How does a protein grip a surface where greasy side chains lie among charged and polar ones? Covering the first kind releases water, while covering the second breaks hydrogen bonds that need replacing. This is the problem posed by a largely helical site on our target, a response regulator from Bradyrhizobium, possibly just one domain of it.

Target sequence: MSGAVRVLVVEDEALICTSIEDAVVKSGFEACSVDSGEAALSTFLDGREGCRALLTEVNLGDGISGWGLARQIREITPNFPVVYMTSASAPD

The binder is a nanobody, starting as: QVQLVESGGALVQPGGSLRLSCAASGFDFSSAAVRWYRQAPGKEREWVAGMIISISLTSYEDSVKGRFTISRDDARNTVYLQMNSLKPEDTAVYYCNVLRGEEYWGQGTQVTVSS

A model of the two together, with the target as the first chain:
């Protein structure tokens, strides 16, 4: 589908991921979503997906974090747009 | 000047094997993503496989998983595509693609799988 920007969404919790996907679509973008940093790198590498931006949770459980993921992608493509999501925390 | 040179394309029988090479020069290979694409006659170019060099992460299109393997030789700035169990539908011109800030393409190497 030409014209729609596809956003790589990285979130390890399925219900949260679905909510983010809905918001991305409502904003006029397409979403391709994965549940880990490693899966995101594979998707970034896959030329068929055509993702043009990254929207990632910082804490992705085991494996690389959202920070590490973004660093790796930007090492290859320095101008790749990245938005970080942080979970609301109650650290008190 | 960035240059990509593919080699290794040949005529092989079904079930045969080939190893393609993509030799790169003119940039820092270690920070690149290297991809293989192919284009069959009358069809659009399609992605086949790729590698993020710095972390040796590979990904493959479903129809080639288990048959194709990407590897690299850092000393020669070269990525290889080992193609096993070749099928007639693998017949295409194979292109090396490098992503390092910008996207770079080679001129292609012909693979023909025919009895």
């Amino acid at each position: 589908m030409s014209g729609a920007v596809r956003v790589l969404v990285v979130e390890d919790e399925a219900l949260i991921c679905t909510s983010i996907e809905d918001a991305v679509v409502k904003s006029g973008f397409e979403a391709c979503s994965v549940d880990s940093g490693e899966a995101a790198l594979s998707t970034f590498l896959d030329g068929r997906e055509g993702c043009r931006a990254l929207l990632t949770e910082v804490n992705l459980g085991d494996g690389i974090s959202g920070w590490g993921l973004a660093r790796q992608i930007r090492e290859i493509t320095p101008n790749f747009p990245v938005v970080y999501m942080t979970s609301a925390s109650a650290p008190d | 000047q960035v240059q990509l040179v593919e080699s290794g394309g040949a005529l092989v029988q079904p079930g045969g094997s080939l190893r393609l090479s993509c030799a790169a020069s003119g940039f820092d290979f270690s920070s690149a993503a290297v991809r293989w694409y192919r284009q069959a006659p009358g069809k659009e170019r399609e992605w086949v496989a790729g590698m993020i060099i710095s972390i040796s992460l590979t990904s493959y299109e479903d129809s080639v998983k288990g048959r194709f393997t990407i590897s690299r030789d850092d000393a020669r700035n070269t990525v290889y595509l080992q193609m096993n169990s070749l099928k007639p539908e693998d017949t295409a011109v194979y292109y090396c693609n490098v992503l390092r800030g910008e996207e770079y393409w080679g001129q292609g190497t012909q693979v023909t799988v025919s009895s």

Numbering runs sequentially along each chain and follows no antibody scheme. Every structure, and every verdict on whether binding rises, falls or holds, is computed rather than measured. Each step mutates the best design so far, which we call the template.

Step 1 is D28T/S31G/L57F. In CDR1, D28 has no stable partner and S31 rests on target E75; in CDR2, L57 lies against target L41. Binding-wise, the variant is predicted to be improved, and it becomes the template. T28 stays free and G31 only grazes the target, but F57 spreads over target E38, L41 and L45. Binder Y37, S54 and S59 gain hydrogen bonds to the target's D46 backbone, E75 and S42, respectively. The broader ring plausibly helps, though this step cannot apportion credit.

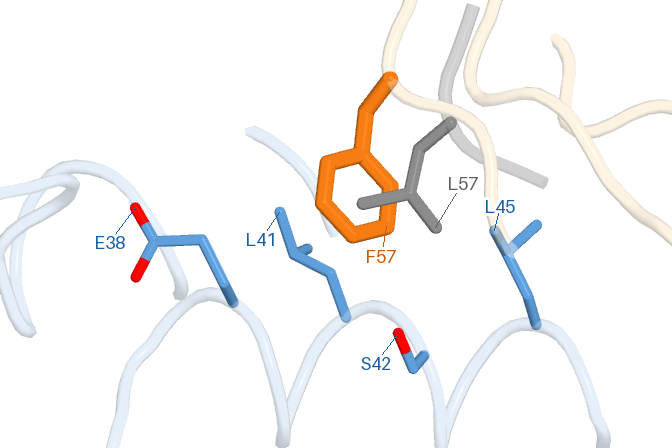
L57F beside target E38, L41, S42 and L45, with the old side chain gray, the new one orange and target residues blue. Throughout, dashed lines are the polar contacts of just the one model drawn; the description keeps to bonds found in a majority of the models.

Step 2 is R35T/G50H/S59G. Binder R35 leans on target L45 and hydrogen-bonds to its backbone, G50 skims that leucine, and S59 bonds to target S42. As long as these mutations are included, the binder is expected to fall far short of the template. H50 takes over the bond to target S42, but the backbone bonds from binder positions 35 and 37 vanish, and binder W47 and F57 stop packing against target L45. The histidine's new contacts apparently cannot repay those losses.

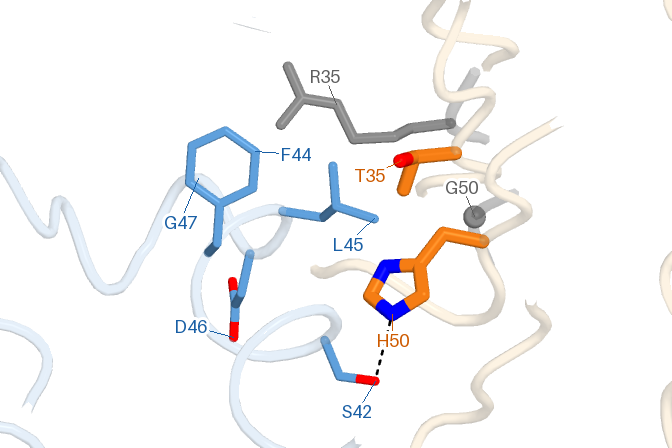
G50H and R35T near target S42, L45 and D46.

Step 3 is G31A/S59I/R100T/G101Y. Binder G31 and R100 brush target I76, S59 bonds to target S42, and G101 in CDR3 makes a backbone-to-backbone hydrogen bond with target I76. Once these mutations are made, predicted binding is far looser. No reliable bound structure emerges, so contacts cannot tell us why.

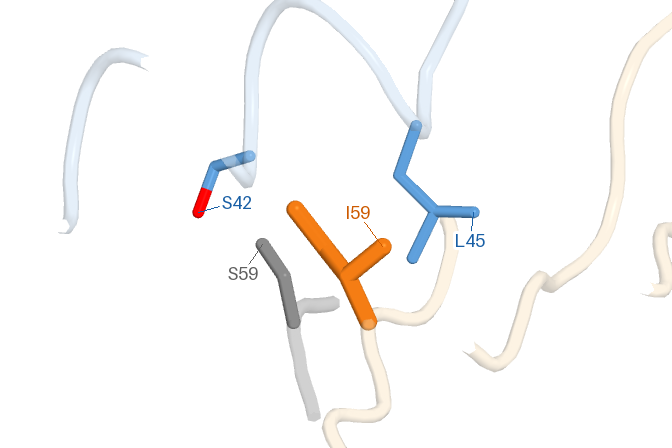
S59I near target S42 and L45.

Step 4, F57I, replaces the ring covering target E38, L41 and L45. The model suggests that this leaves affinity far lower than before. I57 reaches only target L41, and binder R35, Y37 and S59 lose hydrogen bonds. The ring therefore seems both to cover surface and to seat the neighboring polar groups.

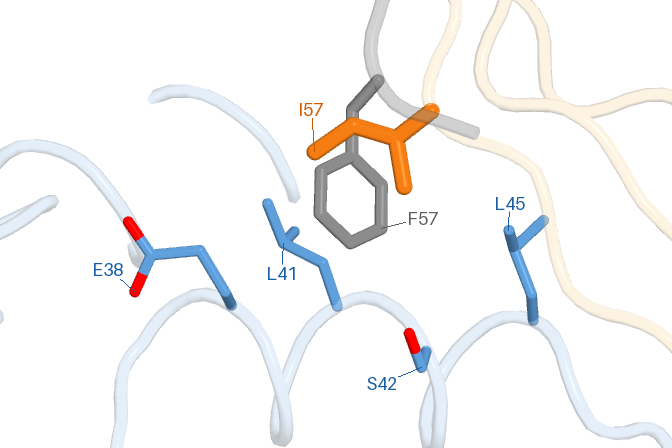
F57I beside target E38, L41, S42 and L45.

For step 5, let's talk about I52V, which trims a CDR2 side chain lying against target L41, L45 and I76. It is predicted to help binding, and it joins the template. V52 keeps target L45 and I76 and exchanges L41 for Q72. Perhaps losing a single carbon eases the fit while preserving hydrophobic contact.

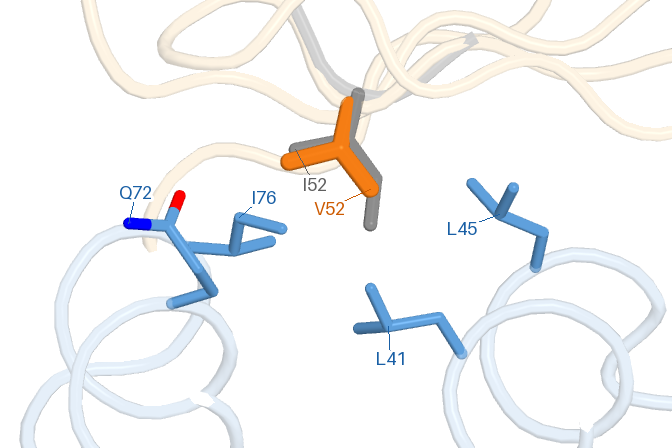
I52V among target L41, L45, Q72 and I76.

Step 6 is G31L/G50N/F57L. Binder G31 lightly meets target E75 and I76, G50 skims target L45, and F57 spans target E38, L41 and L45. I'd call this combination a heavy loser for predicted binding. The variant cannot be placed with confidence. Crowding at the former glycines and loss of the ring are both possible causes.

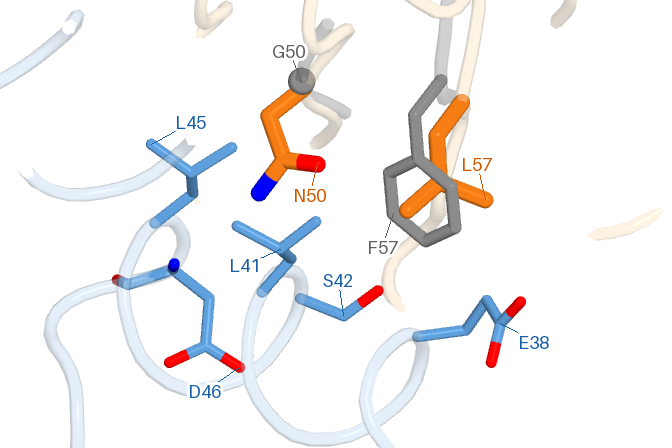
F57L and G50N near target E38, L41, S42 and L45.

Step 7 is G50D alone, at the glycine bordering target L45. Binding-wise, the variant is predicted to be severely impaired. D50 presses on that leucine, while binder R35 and W47 lose their packing against it and Y37 loses its bond to the target D46 backbone. A side chain here probably gets in its neighbors' way, consistent with the histidine and asparagine variants. Placing a charge against leucine may add to the cost.

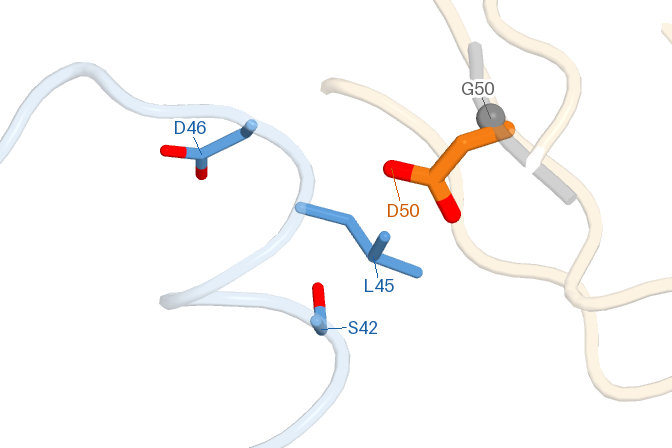
G50D beside target S42, L45 and D46.

Step 8, F57M, puts a flexible chain where the ring meets target E38, L41 and L45. As long as F57M is included, the binder is expected to underperform the template by a wide margin. M57 holds only target L41, and binder V52 slips off target Q72. Leucine, isoleucine and methionine all share this narrow footprint, suggesting that shape matters here as well as hydrophobicity.

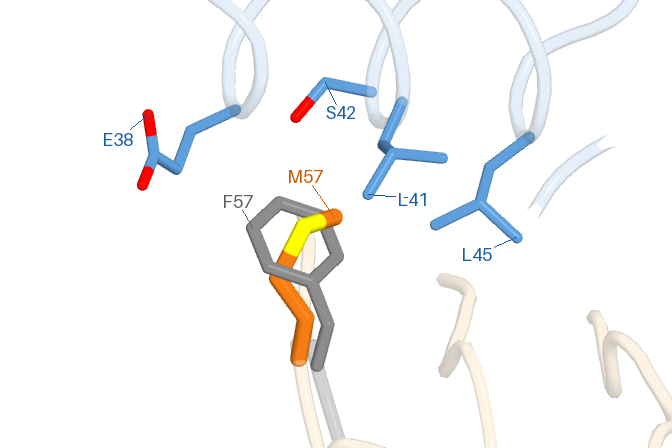
F57M beside target E38, L41, S42 and L45.

Step 9 is G50L/M51W/V52W/F57N. All four original residues adjoin target L45, with G50 and M51 touching faintly and V52 and F57 packing closely. Once the set is introduced, the modelled binder holds the target much more loosely. There is no trustworthy complex to inspect, but the added bulk may overfill the space around that leucine just as the ring is withdrawn.

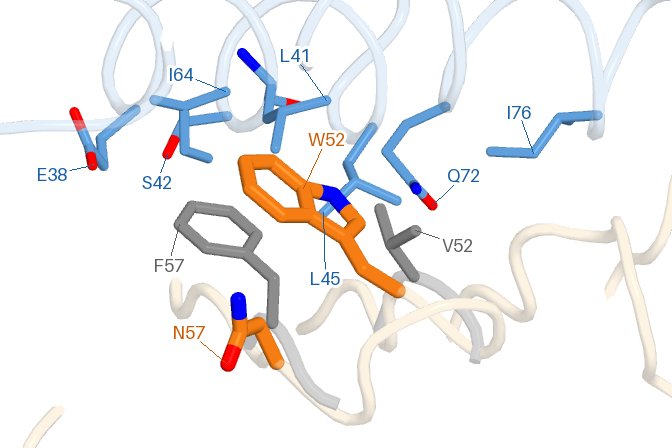
V52W and F57N, laid onto the template's pose, near target L41, L45, Q72 and I76.

Step 10 is A32P/S54T/I55P. Binder A32 grazes target I76, S54 hydrogen-bonds to target Q72 and E75, and I55 rests on that glutamine. The model suggests that affinity ends up much lower. P32 remains marginal, T54 and P55 bond to target Q72 through their backbones, and the bond to target E75 is gone. That loss may matter, as may the restrictions proline imposes on loop shape.

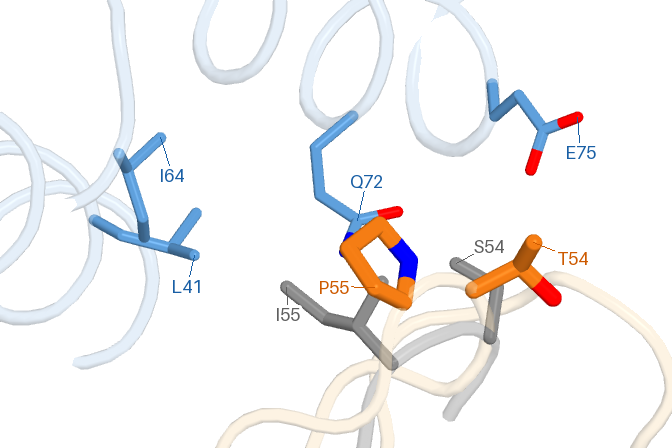
S54T and I55P near target Q72 and E75.

For step 11, let's talk about A32S, at the alanine on the fringe of target I76. It makes little difference to predicted binding, so the template stays. S32 touches just as lightly, and its hydroxyl presumably has little to gain or disturb.

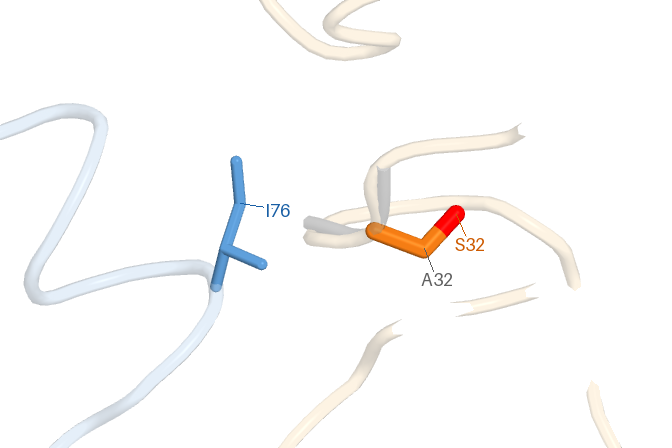
A32S near target I76.

Step 12, E103D, shortens a CDR3 residue that has no lasting contact with the target. I'd call it about neutral for predicted binding, and it is not kept. D103 is equally unengaged and carries the same charge, which probably explains the indifference.

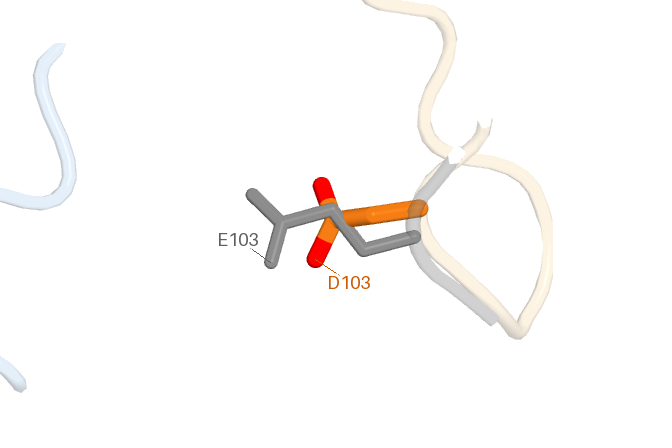
E103D, with no target residue close enough to draw.

Step 13 is V52A/S59R/L99Q. Binder V52 sits against target L45, Q72 and I76, S59 bonds to target S42, and L99 covers target F44 and I76. Binding-wise, the variant is predicted to be impaired. A52 retains only target L45, R59 touches target S42 without the bond, and Q99 trades target F44 for a hydrogen bond to target T77. Elsewhere, binder R35 gains a bond while Y37 and S54 each lose one. The new polar contacts seem a poor exchange for the lost packing and bonds.

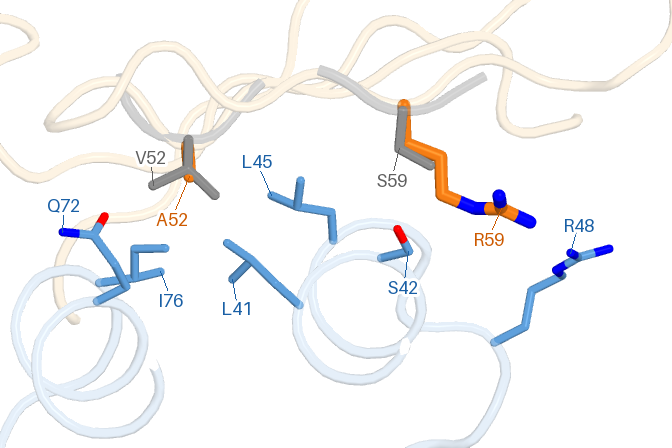
V52A and S59R near target S42, L45, Q72 and I76.

Step 14 is A32S/M51L/I55T/S56G. Binder A32 and M51 brush target I76 and L45, respectively, I55 leans on target Q72, and S56 has no regular partner. As long as this set is included, the binder is expected to outbind the template, which it now replaces. T55 both packs against and hydrogen-bonds to target Q72, while S54 gives up its own bond there, and binder F57 extends to target I64. Contacts at the other mutated positions are unchanged. Threonine, with its methyl and hydroxyl, plausibly suits the glutamine, but L51 or G56 could be adjusting the loop.

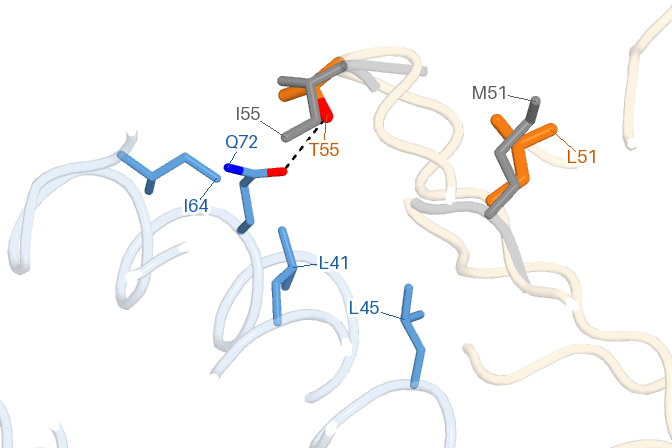
I55T and M51L near target L41, L45, I64 and Q72.

Step 15 is S32E/T55I/F57R/G101S. Binder S32 skims target I76, T55 bonds to target Q72, F57 covers target E38, L41, L45 and I64, and G101 pairs with the target I76 backbone. Once these mutations are in place, computed binding is far weaker. No dependable arrangement is found, so we can only suspect that a charged arginine suits the ring's mostly nonpolar patch poorly.

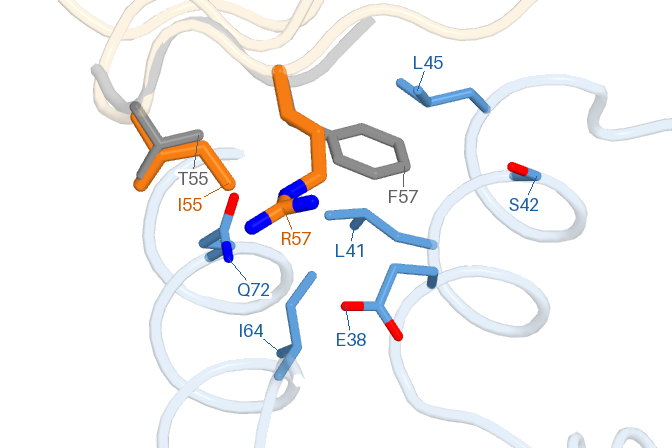
F57R and T55I, laid onto the template's pose, near target L41, L45, I64 and Q72.

Step 16 is S32R/T55I/F57W/R100S. Binder S32 and R100 lie at the edge of target I76, T55 engages target Q72, and F57 occupies the patch around target L41. The model suggests that these mutations leave affinity far below the template's. The bound geometry is uncertain, and with several changes at once we cannot conclude that tryptophan is too large.

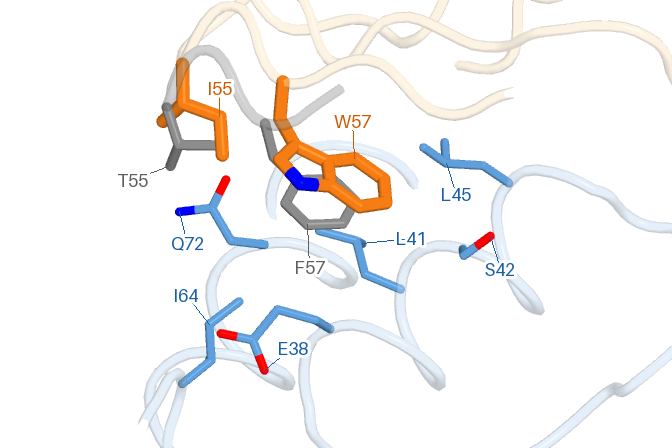
F57W and T55I near target L41, L45, I64 and Q72.

The best design is the template from step 14, carrying D28T/S31G/A32S/M51L/I52V/I55T/S56G/L57F. It is predicted to bind far better than the starting nanobody, and its interface is modelled with confidence.

Final sequence: QVQLVESGGALVQPGGSLRLSCAASGFTFSGSAVRWYRQAPGKEREWVAGLVISTGFTSYEDSVKGRFTISRDDARNTVYLQMNSLKPEDTAVYYCNVLRGEEYWGQGTQVTVSS

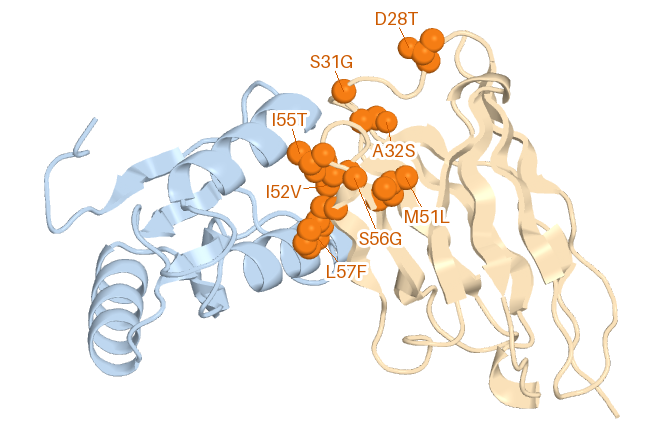
The final complex, with the target pale blue, the binder pale orange and side chains that differ from the start as orange spheres.

What does this target want? The predictions favor a fitted hydrophobic center: phenylalanine at binder position 57 across target E38, L41, L45 and I64, valine at 52 against target L41, L45 and I76, and glycine at 50, apparently leaving room for binder R35 and W47 to reach target L45. Binder A33 and L99 cover target I76, with L99 also meeting target F44.

Around that center, the favored design supplies hydrogen bonds. Binder R35, Y37 and G101 engage the target backbone at L45, D46 and I76, while the small hydroxyl residues S54, T55 and S59 meet target E75, Q72 and S42. The clearest things to avoid are an aliphatic replacement for binder F57 and aspartate at position 50. Combined mutations also argue, less directly, against other side chains at 50, very large or very small ones at 52, prolines at 32 and 55, and replacing L99 or G101.